# Refining a nanobody against a PaaI family thioesterase

The starting design is a nanobody (VHH) whose three binding loops sit on and around a strand of the target, a PaaI family thioesterase from Chloroflexota. All structures, gains, losses and ties described here are computed estimates, not measurements.

Target sequence: MIRQFLPLSPYVTYLGIQLTTMERDLATLTLPFREPMVTIGTVVHGGAIASLIDTAAMVAAWSGAEQQAKLRGSTVGLTVSYLAPAQQEDIIATARVLRRGRSLVYLDVEVSGASGNPVARGLVTYKLG

Starting design: QLQLQESGPGLVKPSETLSLTCTVSGGSSRVSAYAWGWIRQPPGKGLEWIGHILGGRFTDYNPSLENRVTISVDTSKNQFSLKLSSVTAADTAVYYCAREILRLGVPGPGEINYRGQGTLVTVSS

The two are predicted to dock like this:
Amino acid sequence: MIRQFLPLSPYVTYLGIQLTTMERDLATLTLPFREPMVTIGTVVHGGAIASLIDTAAMVAAWSGAEQQAKLRGSTVGLTVSYLAPAQQEDIIATARVLRRGRSLVYLDVEVSGASGNPVARGLVTYKLG
Amino acid sequence: QLQLQESGPGLVKPSETLSLTCTVSGGSSRVSAYAWGWIRQPPGKGLEWIGHILGGRFTDYNPSLENRVTISVDTSKNQFSLKLSSVTAADTAVYYCAREILRLGVPGPGEINYRGQGTLVTVSS
């Protein structure tokens, strides 16, 4: 049986995002540091952080989905608060489902550096179905 | 500390089903989370990835074995298992259970970050 339920994305594959955990309503992902992901010096680009948040929310949203051939999803809202810079380090997103409505999933995503320092927080609305 | 321990019969007859269980304990160890996989090493050969189960629900199997493989979880015992049907002598190997870190969008094996000691399973009349 091949995996068809998580959306494949050439962009996510390009970023090299690792999936550490996926369980119902929770996912932890790592974006390994790579030099192309900086904005200035060694500071990780805010767009890379947002991409990690978006991806982590998608994984957590799908973690509660029933396996159905026609199920589709997309991010319909993404808000990011950048709390502190991440410098030349992997960043880790923990996405948690706050609420599953009829078709909308509301998620909270915390991003930290490898040492646990806070980096960003995201609120995401994901349409599933 | 995360620990993985394989268990099951060491001898299986041809055409029967090989059945192994991995008991997961310690650390961050829920079988309903993470990717949990099976690998094997036939005598004198390299490691071969069999497959994994992600989040207790999503399976991916080595295409060469997929018609004969089932990987599943038992959350009540915090175990995951391998069933390999219709075995032959070619299935004789040391079998390891493992935890994998996956790259999103890349099918197939992830990086093994924890592995059990392994258990020898011999397929013989």

Residues are numbered sequentially along each chain, not by an antibody scheme. In the binder's CDR1, Arg30 forms a salt bridge with target Glu23, Ala33 rests against the same glutamate, and Tyr34 covers target Thr20 and Thr21. In CDR2, Leu54 touches target Leu19 and Met22, and Phe58 meets target Phe5, Met22 and Gln67. Binder Arg57 hydrogen-bonds to the target backbone at Ser63 and Ala65, though it lies near the like charge of target Arg24.

CDR3 runs along the strand. Its Ile101 touches target Gln18, Leu102 pairs backbones with target Leu19, and Arg103 reaches target Thr13 and Gly16. Binder Leu104 pairs backbones with target Ile17 and sets its side chain among target Val12, Ile17, Leu19 and Leu29. Every replacement below is in the binder.

## Across the three loops

Trial 1 puts tyrosine in place of Ala33, asparagine in place of Arg57 and tyrosine in place of Thr59. Predicted binding is far weaker, and no reliable pose emerges. Asparagine may be too short to reach the target backbone as arginine does, or either new ring may crowd the interface.

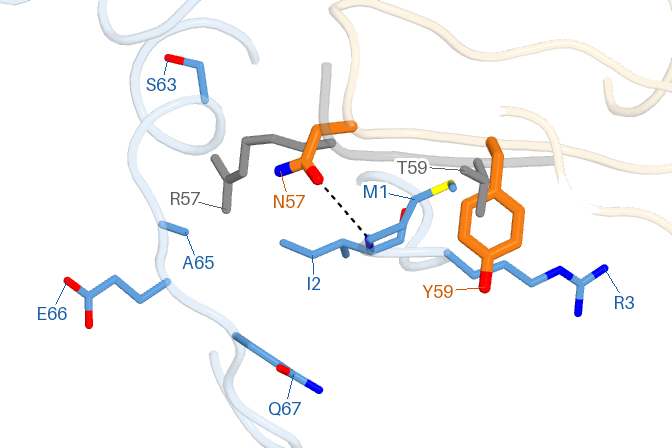
Asparagine in place of Arg57 and tyrosine in place of Thr59 near target Arg3, Ser63 and Ala65, with old side chains gray, new ones orange and target residues blue. The close-ups each come from a single predicted structure, whose polar contacts are dashed; only those that persist from model to model count as bonds in the text.

Trial 2 has leucine in place of Tyr34, valine in place of Phe58 and threonine in place of Arg103. It is a much poorer predicted binder than the start and cannot be placed with confidence. All three side chains shrink, so lost coverage of target Thr21, Phe5 or Gly16 is a plausible cause.

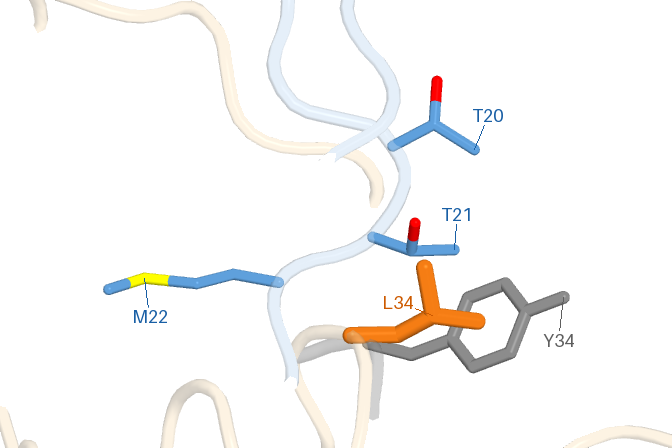
Leucine in place of Tyr34, laid onto the earlier pose beside target Thr20, Thr21 and Met22.

Trial 3 brings glycine in place of Ser32, phenylalanine in place of Arg57 and valine in place of Leu102. Predicted binding is again far weaker. Glycine may loosen CDR1, and phenylalanine cannot make arginine's hydrogen bonds, but the pose is too uncertain to assign a cause. The start remains the running best.

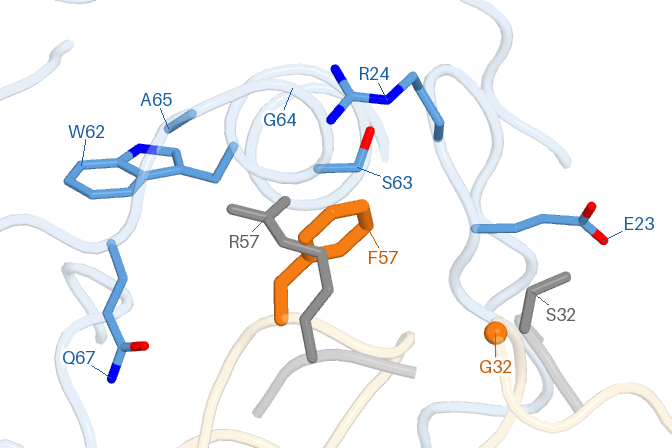
Phenylalanine in place of Arg57 and glycine in place of Ser32, with target Glu23, Arg24, Ser63 and Ala65.

Trial 4 sets tyrosine in place of Leu54, asparagine in place of Asp60 and valine in place of Leu102. This is a better predicted binder. Tyr54 keeps leucine's contacts with target Leu19 and Met22 and extends to target Leu6. Val102 preserves the backbone pairing with target Leu19, while Asn60, like the aspartate, only grazes target Arg3.

Nearby, binder Phe58 gains target Gln4 and Leu6, and binder Arg57 bonds to the backbone of target Trp62 and no longer sits close to target Arg24. Contacts with target Thr20 and Val12 lapse. All three replacements enter the running best.

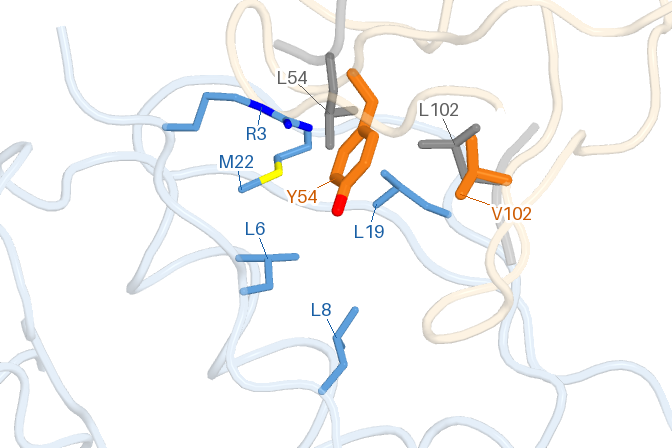
Tyrosine in place of Leu54 and valine in place of Leu102, with target Leu6, Leu19 and Met22.

Trial 5 puts phenylalanine in place of Arg57, glycine in place of Thr59 and phenylalanine in place of Leu104. Predicted binding is far weaker, with no dependable pose. In the running best, Thr59 hydrogen-bonds to target Arg3, and Leu104 nestles among target Leu8, Leu19 and Leu29. Glycine removes the threonine hydroxyl, and a rigid ring may not fit among those leucines. None of the three is kept.

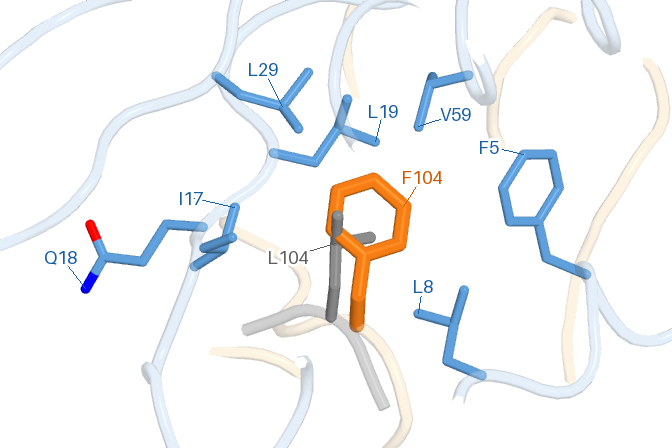
Phenylalanine in place of Leu104, among target Leu8, Ile17, Leu19 and Leu29.

## The target's N-terminal loop and Leu19

Trial 6 tests valine in place of Phe58, lysine in place of Thr59 and serine in place of Asn60. The result is a much poorer predicted binder. Where Phe58 spans target Gln4, Phe5, Leu6 and Met22, valine reaches only Phe5. Target Arg3 loses its hydrogen bonds to binder position 59 and its contact with binder Tyr61. The missing ring and repulsion between lysine and that arginine could both contribute.

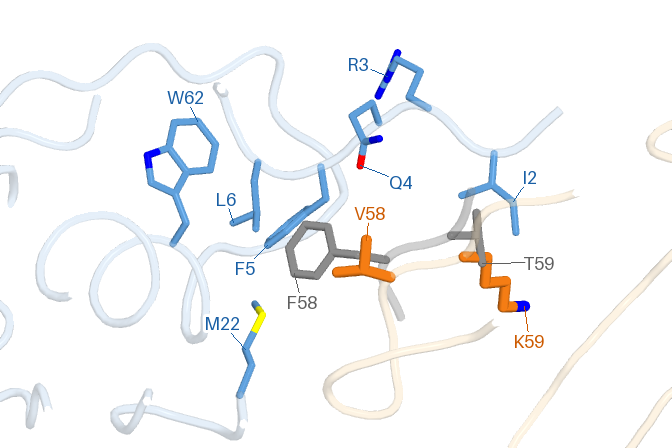
Valine in place of Phe58 and lysine in place of Thr59, with target Arg3, Phe5, Leu6 and Met22.

Trial 7 restores leucine in place of Tyr54, and predicted binding is essentially unchanged. Leucine holds target Leu19 but gives up Leu6 and Met22. Binder Ala33 loses a backbone hydrogen bond to target Met22, while binder Arg57 gains a hydrogen bond to target Gln4. The ring's extra reach therefore seems dispensable here, although the running best keeps Tyr54.

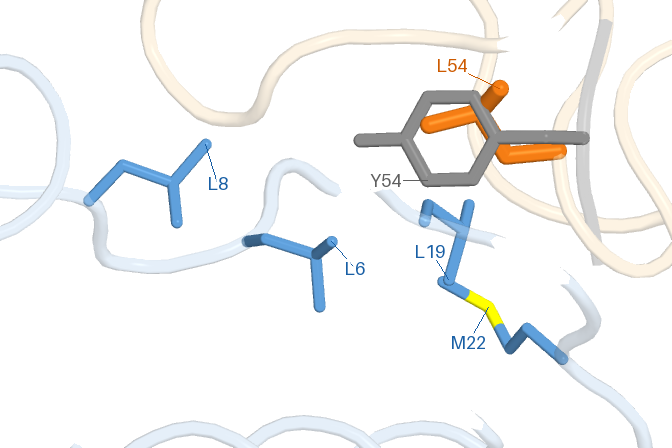
Leucine in place of Tyr54, beside target Leu6, Leu19 and Met22.

Trial 8 restores leucine in place of Val102. Predicted binding is weaker. The backbone pairing with target Leu19 survives, and leucine even adds packing there, but CDR2 loses contacts with target Gln4, Leu6 and Trp62. Valine's branched side chain favors an extended backbone, which may seat the whole binder better. Val102 stays, and probably accounts for some of the gain in trial 4.

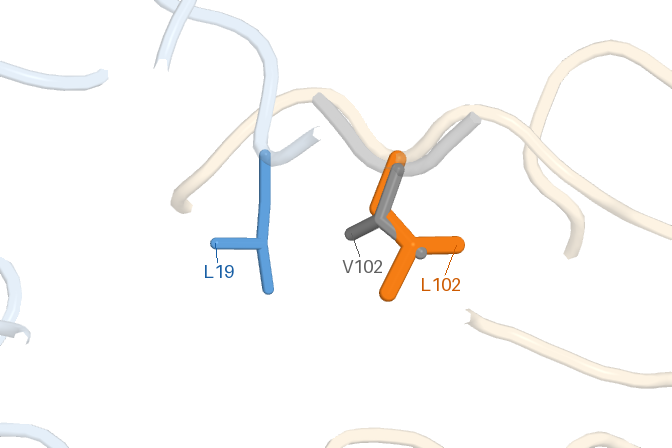
Leucine in place of Val102, next to target Leu19.

Trial 9, with isoleucine in place of Phe58, gives far weaker predicted binding. Of the ring's partners, only target Met22 remains, and binder Thr59 and Tyr61 both release target Arg3, as in trial 6. Hydrophobic character alone is apparently insufficient. The broad, flat ring seems to hold the target's N-terminal loop where neighboring binder residues can grip it.

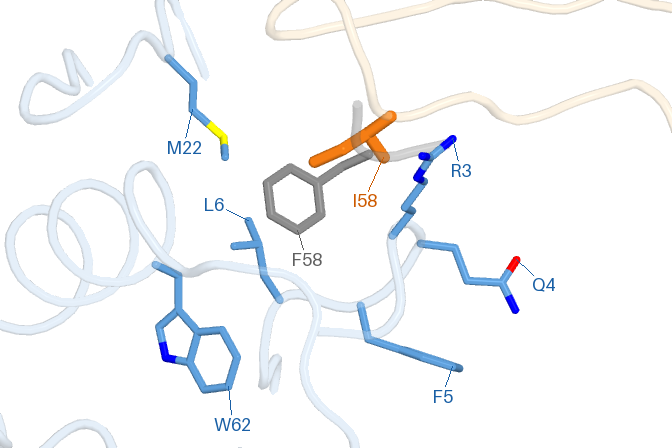
Isoleucine in place of Phe58, with target Arg3, Gln4, Phe5, Leu6 and Met22.

## The edges of the interface

Trial 10 introduces leucine in place of Ala33, alanine in place of Thr59 and arginine in place of Ile101. It is a much poorer predicted binder. Leu33 keeps alanine's contacts with target Met22 and Glu23, and Arg101 adds a hydrogen bond to target Gln18. Ala59 retains the backbone bond to target Arg3 but loses the side-chain one. That hydroxyl may matter, though the contacts do not fully explain so large a drop.

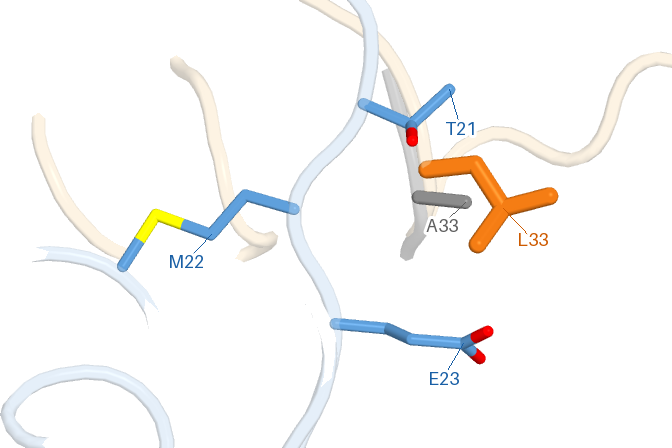
Leucine in place of Ala33, beside target Thr21, Met22 and Glu23.

Trial 11 puts glutamate in place of Asn113, and predicted binding is stronger. Neither residue makes lasting contact with the target, and the only new contact is between binder Arg57 and target Gln67. An indirect effect on the shape of CDR3 is possible, but the contacts leave the gain unexplained. Glu113 joins the running best.

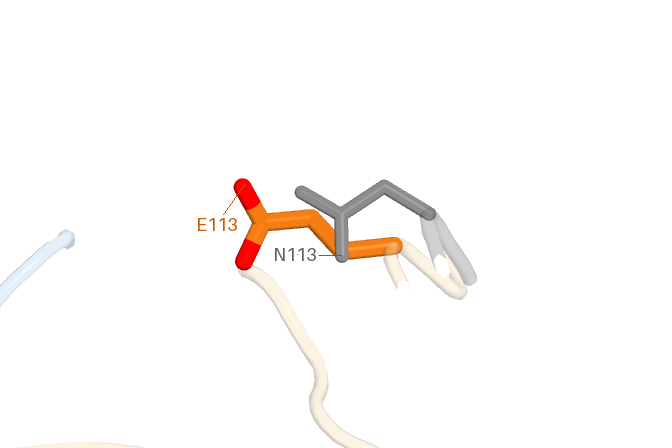
Glutamate in place of Asn113, with no target residue near enough to draw.

Trial 12 combines phenylalanine in place of Arg57, arginine in place of Ile101 and aspartate in place of Glu113. Predicted binding is about level. Phe57 trades hydrogen bonds to the target backbone for packing against target Gln4, Ala65 and Glu66. Arg101 makes the opposite trade at target Gln18, and binder Leu104 slips off target Leu29. These exchanges may roughly cancel, which suggests that Phe57 and Arg101 need not have caused the earlier losses. The running best is unchanged.

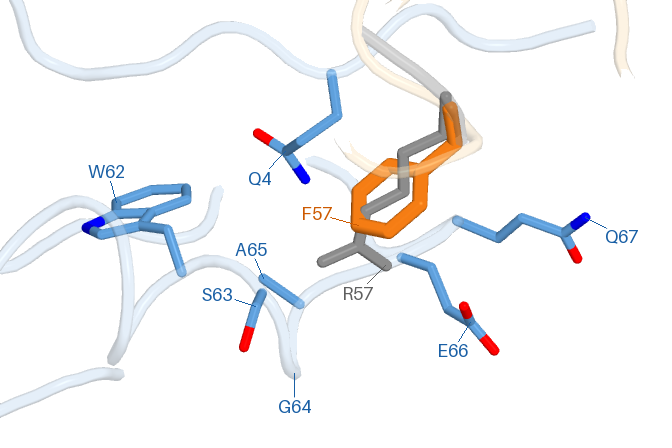
Phenylalanine in place of Arg57, with target Gln4, Trp62, Ala65 and Glu66.

## The hydrophobic patch and the strand's end

Trial 13 sets asparagine in place of Leu104. Predicted binding is far weaker, and the complex has no trustworthy pose. Asparagine is close to leucine in size, so polarity is the likely problem. Among target Leu8, Leu19 and Leu29, an amide would shed water without finding side chains to hydrogen-bond with.

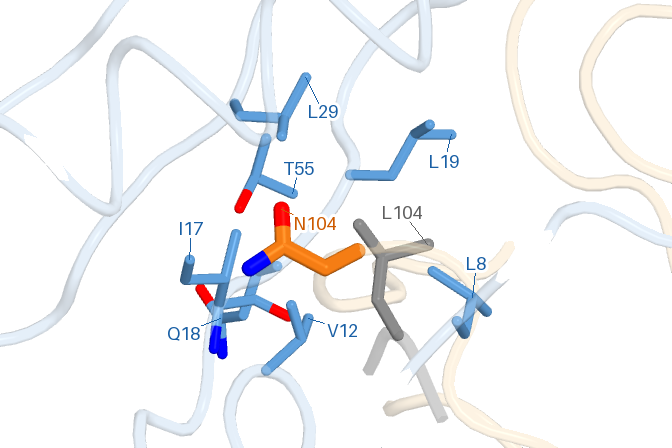
Asparagine in place of Leu104, laid onto the earlier pose among target Leu8, Val12, Leu19 and Leu29.

Trial 14 has aspartate in place of Ala33, alanine in place of Tyr54 and isoleucine in place of Leu104. This too is a much poorer predicted binder. Asp33 brings a negative charge close to target Glu23 and lacks the backbone bond to target Met22. Ala54 scarcely reaches target Leu19, and binder Arg57 again lies near target Arg24. Ile104 still occupies the hydrophobic patch and pairs with target Ile17, so the other two replacements are likelier causes, though neither is tested alone.

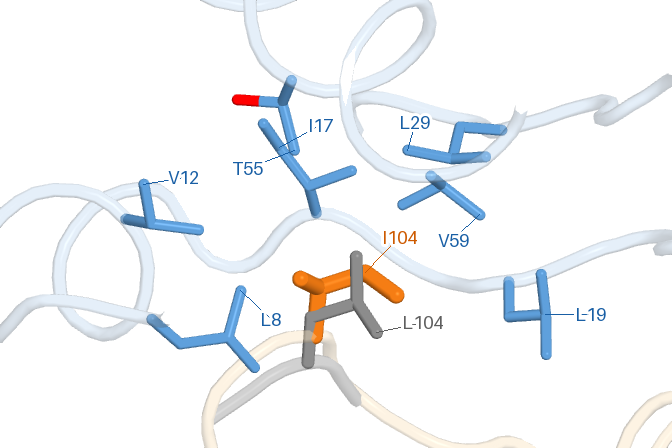
Isoleucine in place of Leu104, among target Val12, Ile17, Leu19 and Leu29.

Trial 15 brings arginine in place of Ala33, alanine in place of Val106 and leucine in place of Glu111. Predicted binding is stronger. Arg33 keeps the backbone bond to target Met22, lies along target Thr21 and forms a salt bridge with target Glu23, which binder Arg30 gives up. Ala106 and Leu111 only brush target Thr13 and Gln18, like their predecessors, while the backbone of binder Leu104 gains a hydrogen bond to target Thr13. Arg33 offers the most direct explanation, but its share cannot be separated. All three are carried forward.

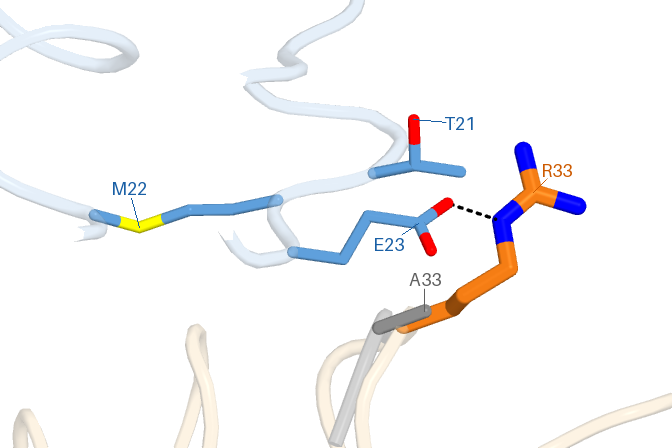
Arginine in place of Ala33, beside target Thr21, Met22 and Glu23.

## The CDR2 face

Trial 16 puts leucine in place of Tyr54, phenylalanine in place of Arg57 and glutamate in place of Asn60. Predicted binding is far weaker. Leu54 touches only target Leu19, Phe57 only target Glu66, and Glu60 finds no stable partner. Binder Thr59 and Tyr61 lose target Arg3 once more. Leu54 and Phe57 each appear in an earlier neutral trial, so the glutamate, or the combination within one loop, may be responsible.

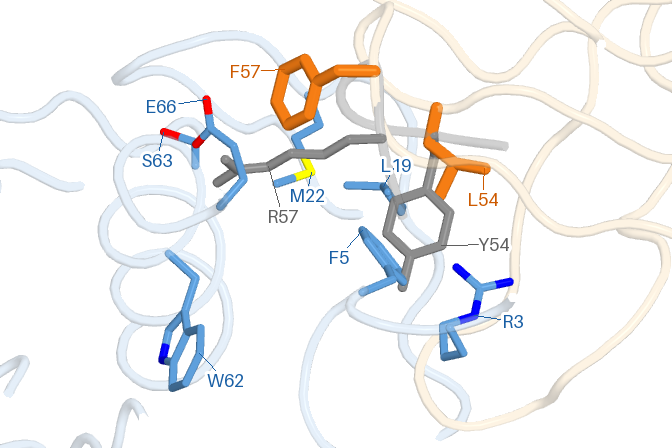
Phenylalanine in place of Arg57 and leucine in place of Tyr54, with target Arg3, Leu19, Met22 and Glu66.

## The whole interface

The best design overall comes from trial 15 and is a far better predicted binder than the start, with a confidently modelled interface. It carries Arg33, Tyr54, Asn60, Val102, Ala106, Leu111 and Glu113.

Final design: QLQLQESGPGLVKPSETLSLTCTVSGGSSRVSRYAWGWIRQPPGKGLEWIGHIYGGRFTNYNPSLENRVTISVDTSKNQFSLKLSSVTAADTAVYYCAREIVRLGAPGPGLIEYRGQGTLVTVSS

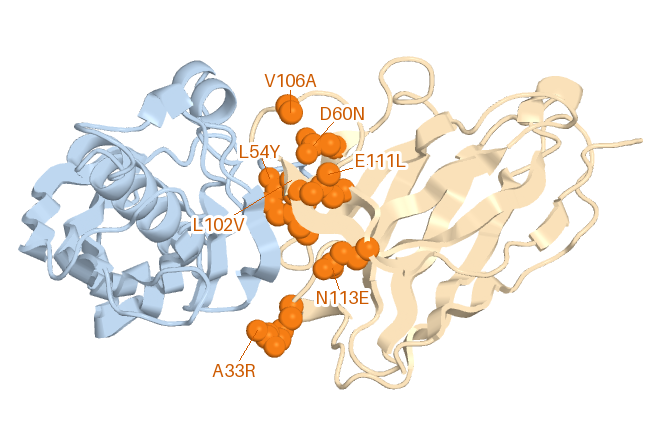
The final complex, with the target pale blue, the binder pale orange and the side chains that differ from the start as orange spheres.

The predictions favor a binder that pairs backbones with target Ile17, Leu19 and Met22 through its positions 104, 102 and 33. They prefer valine to leucine at 102, and an aliphatic side chain such as leucine at 104 for the patch around target Leu19 and Leu29. Arginine at 33 appears well suited to target Glu23.

At the target's N-terminal loop, they favor phenylalanine at binder position 58 beside a hydrogen-bonding threonine at 59. In the final design, target Arg3 is held by binder Thr59 and Tyr61 and by a salt bridge from the binder's framework Glu66. Positions 54 and 57 seem more tolerant, accepting tyrosine or leucine and, in one setting, phenylalanine for arginine. Glutamate is favored over asparagine at 113 for reasons that remain unclear.

The predictions argue most directly against losing the ring at 58 or placing a polar side chain at 104. Combined trials also caution against a negative charge at 33, a very small residue at 54, and changes to CDR2 that release target Arg3.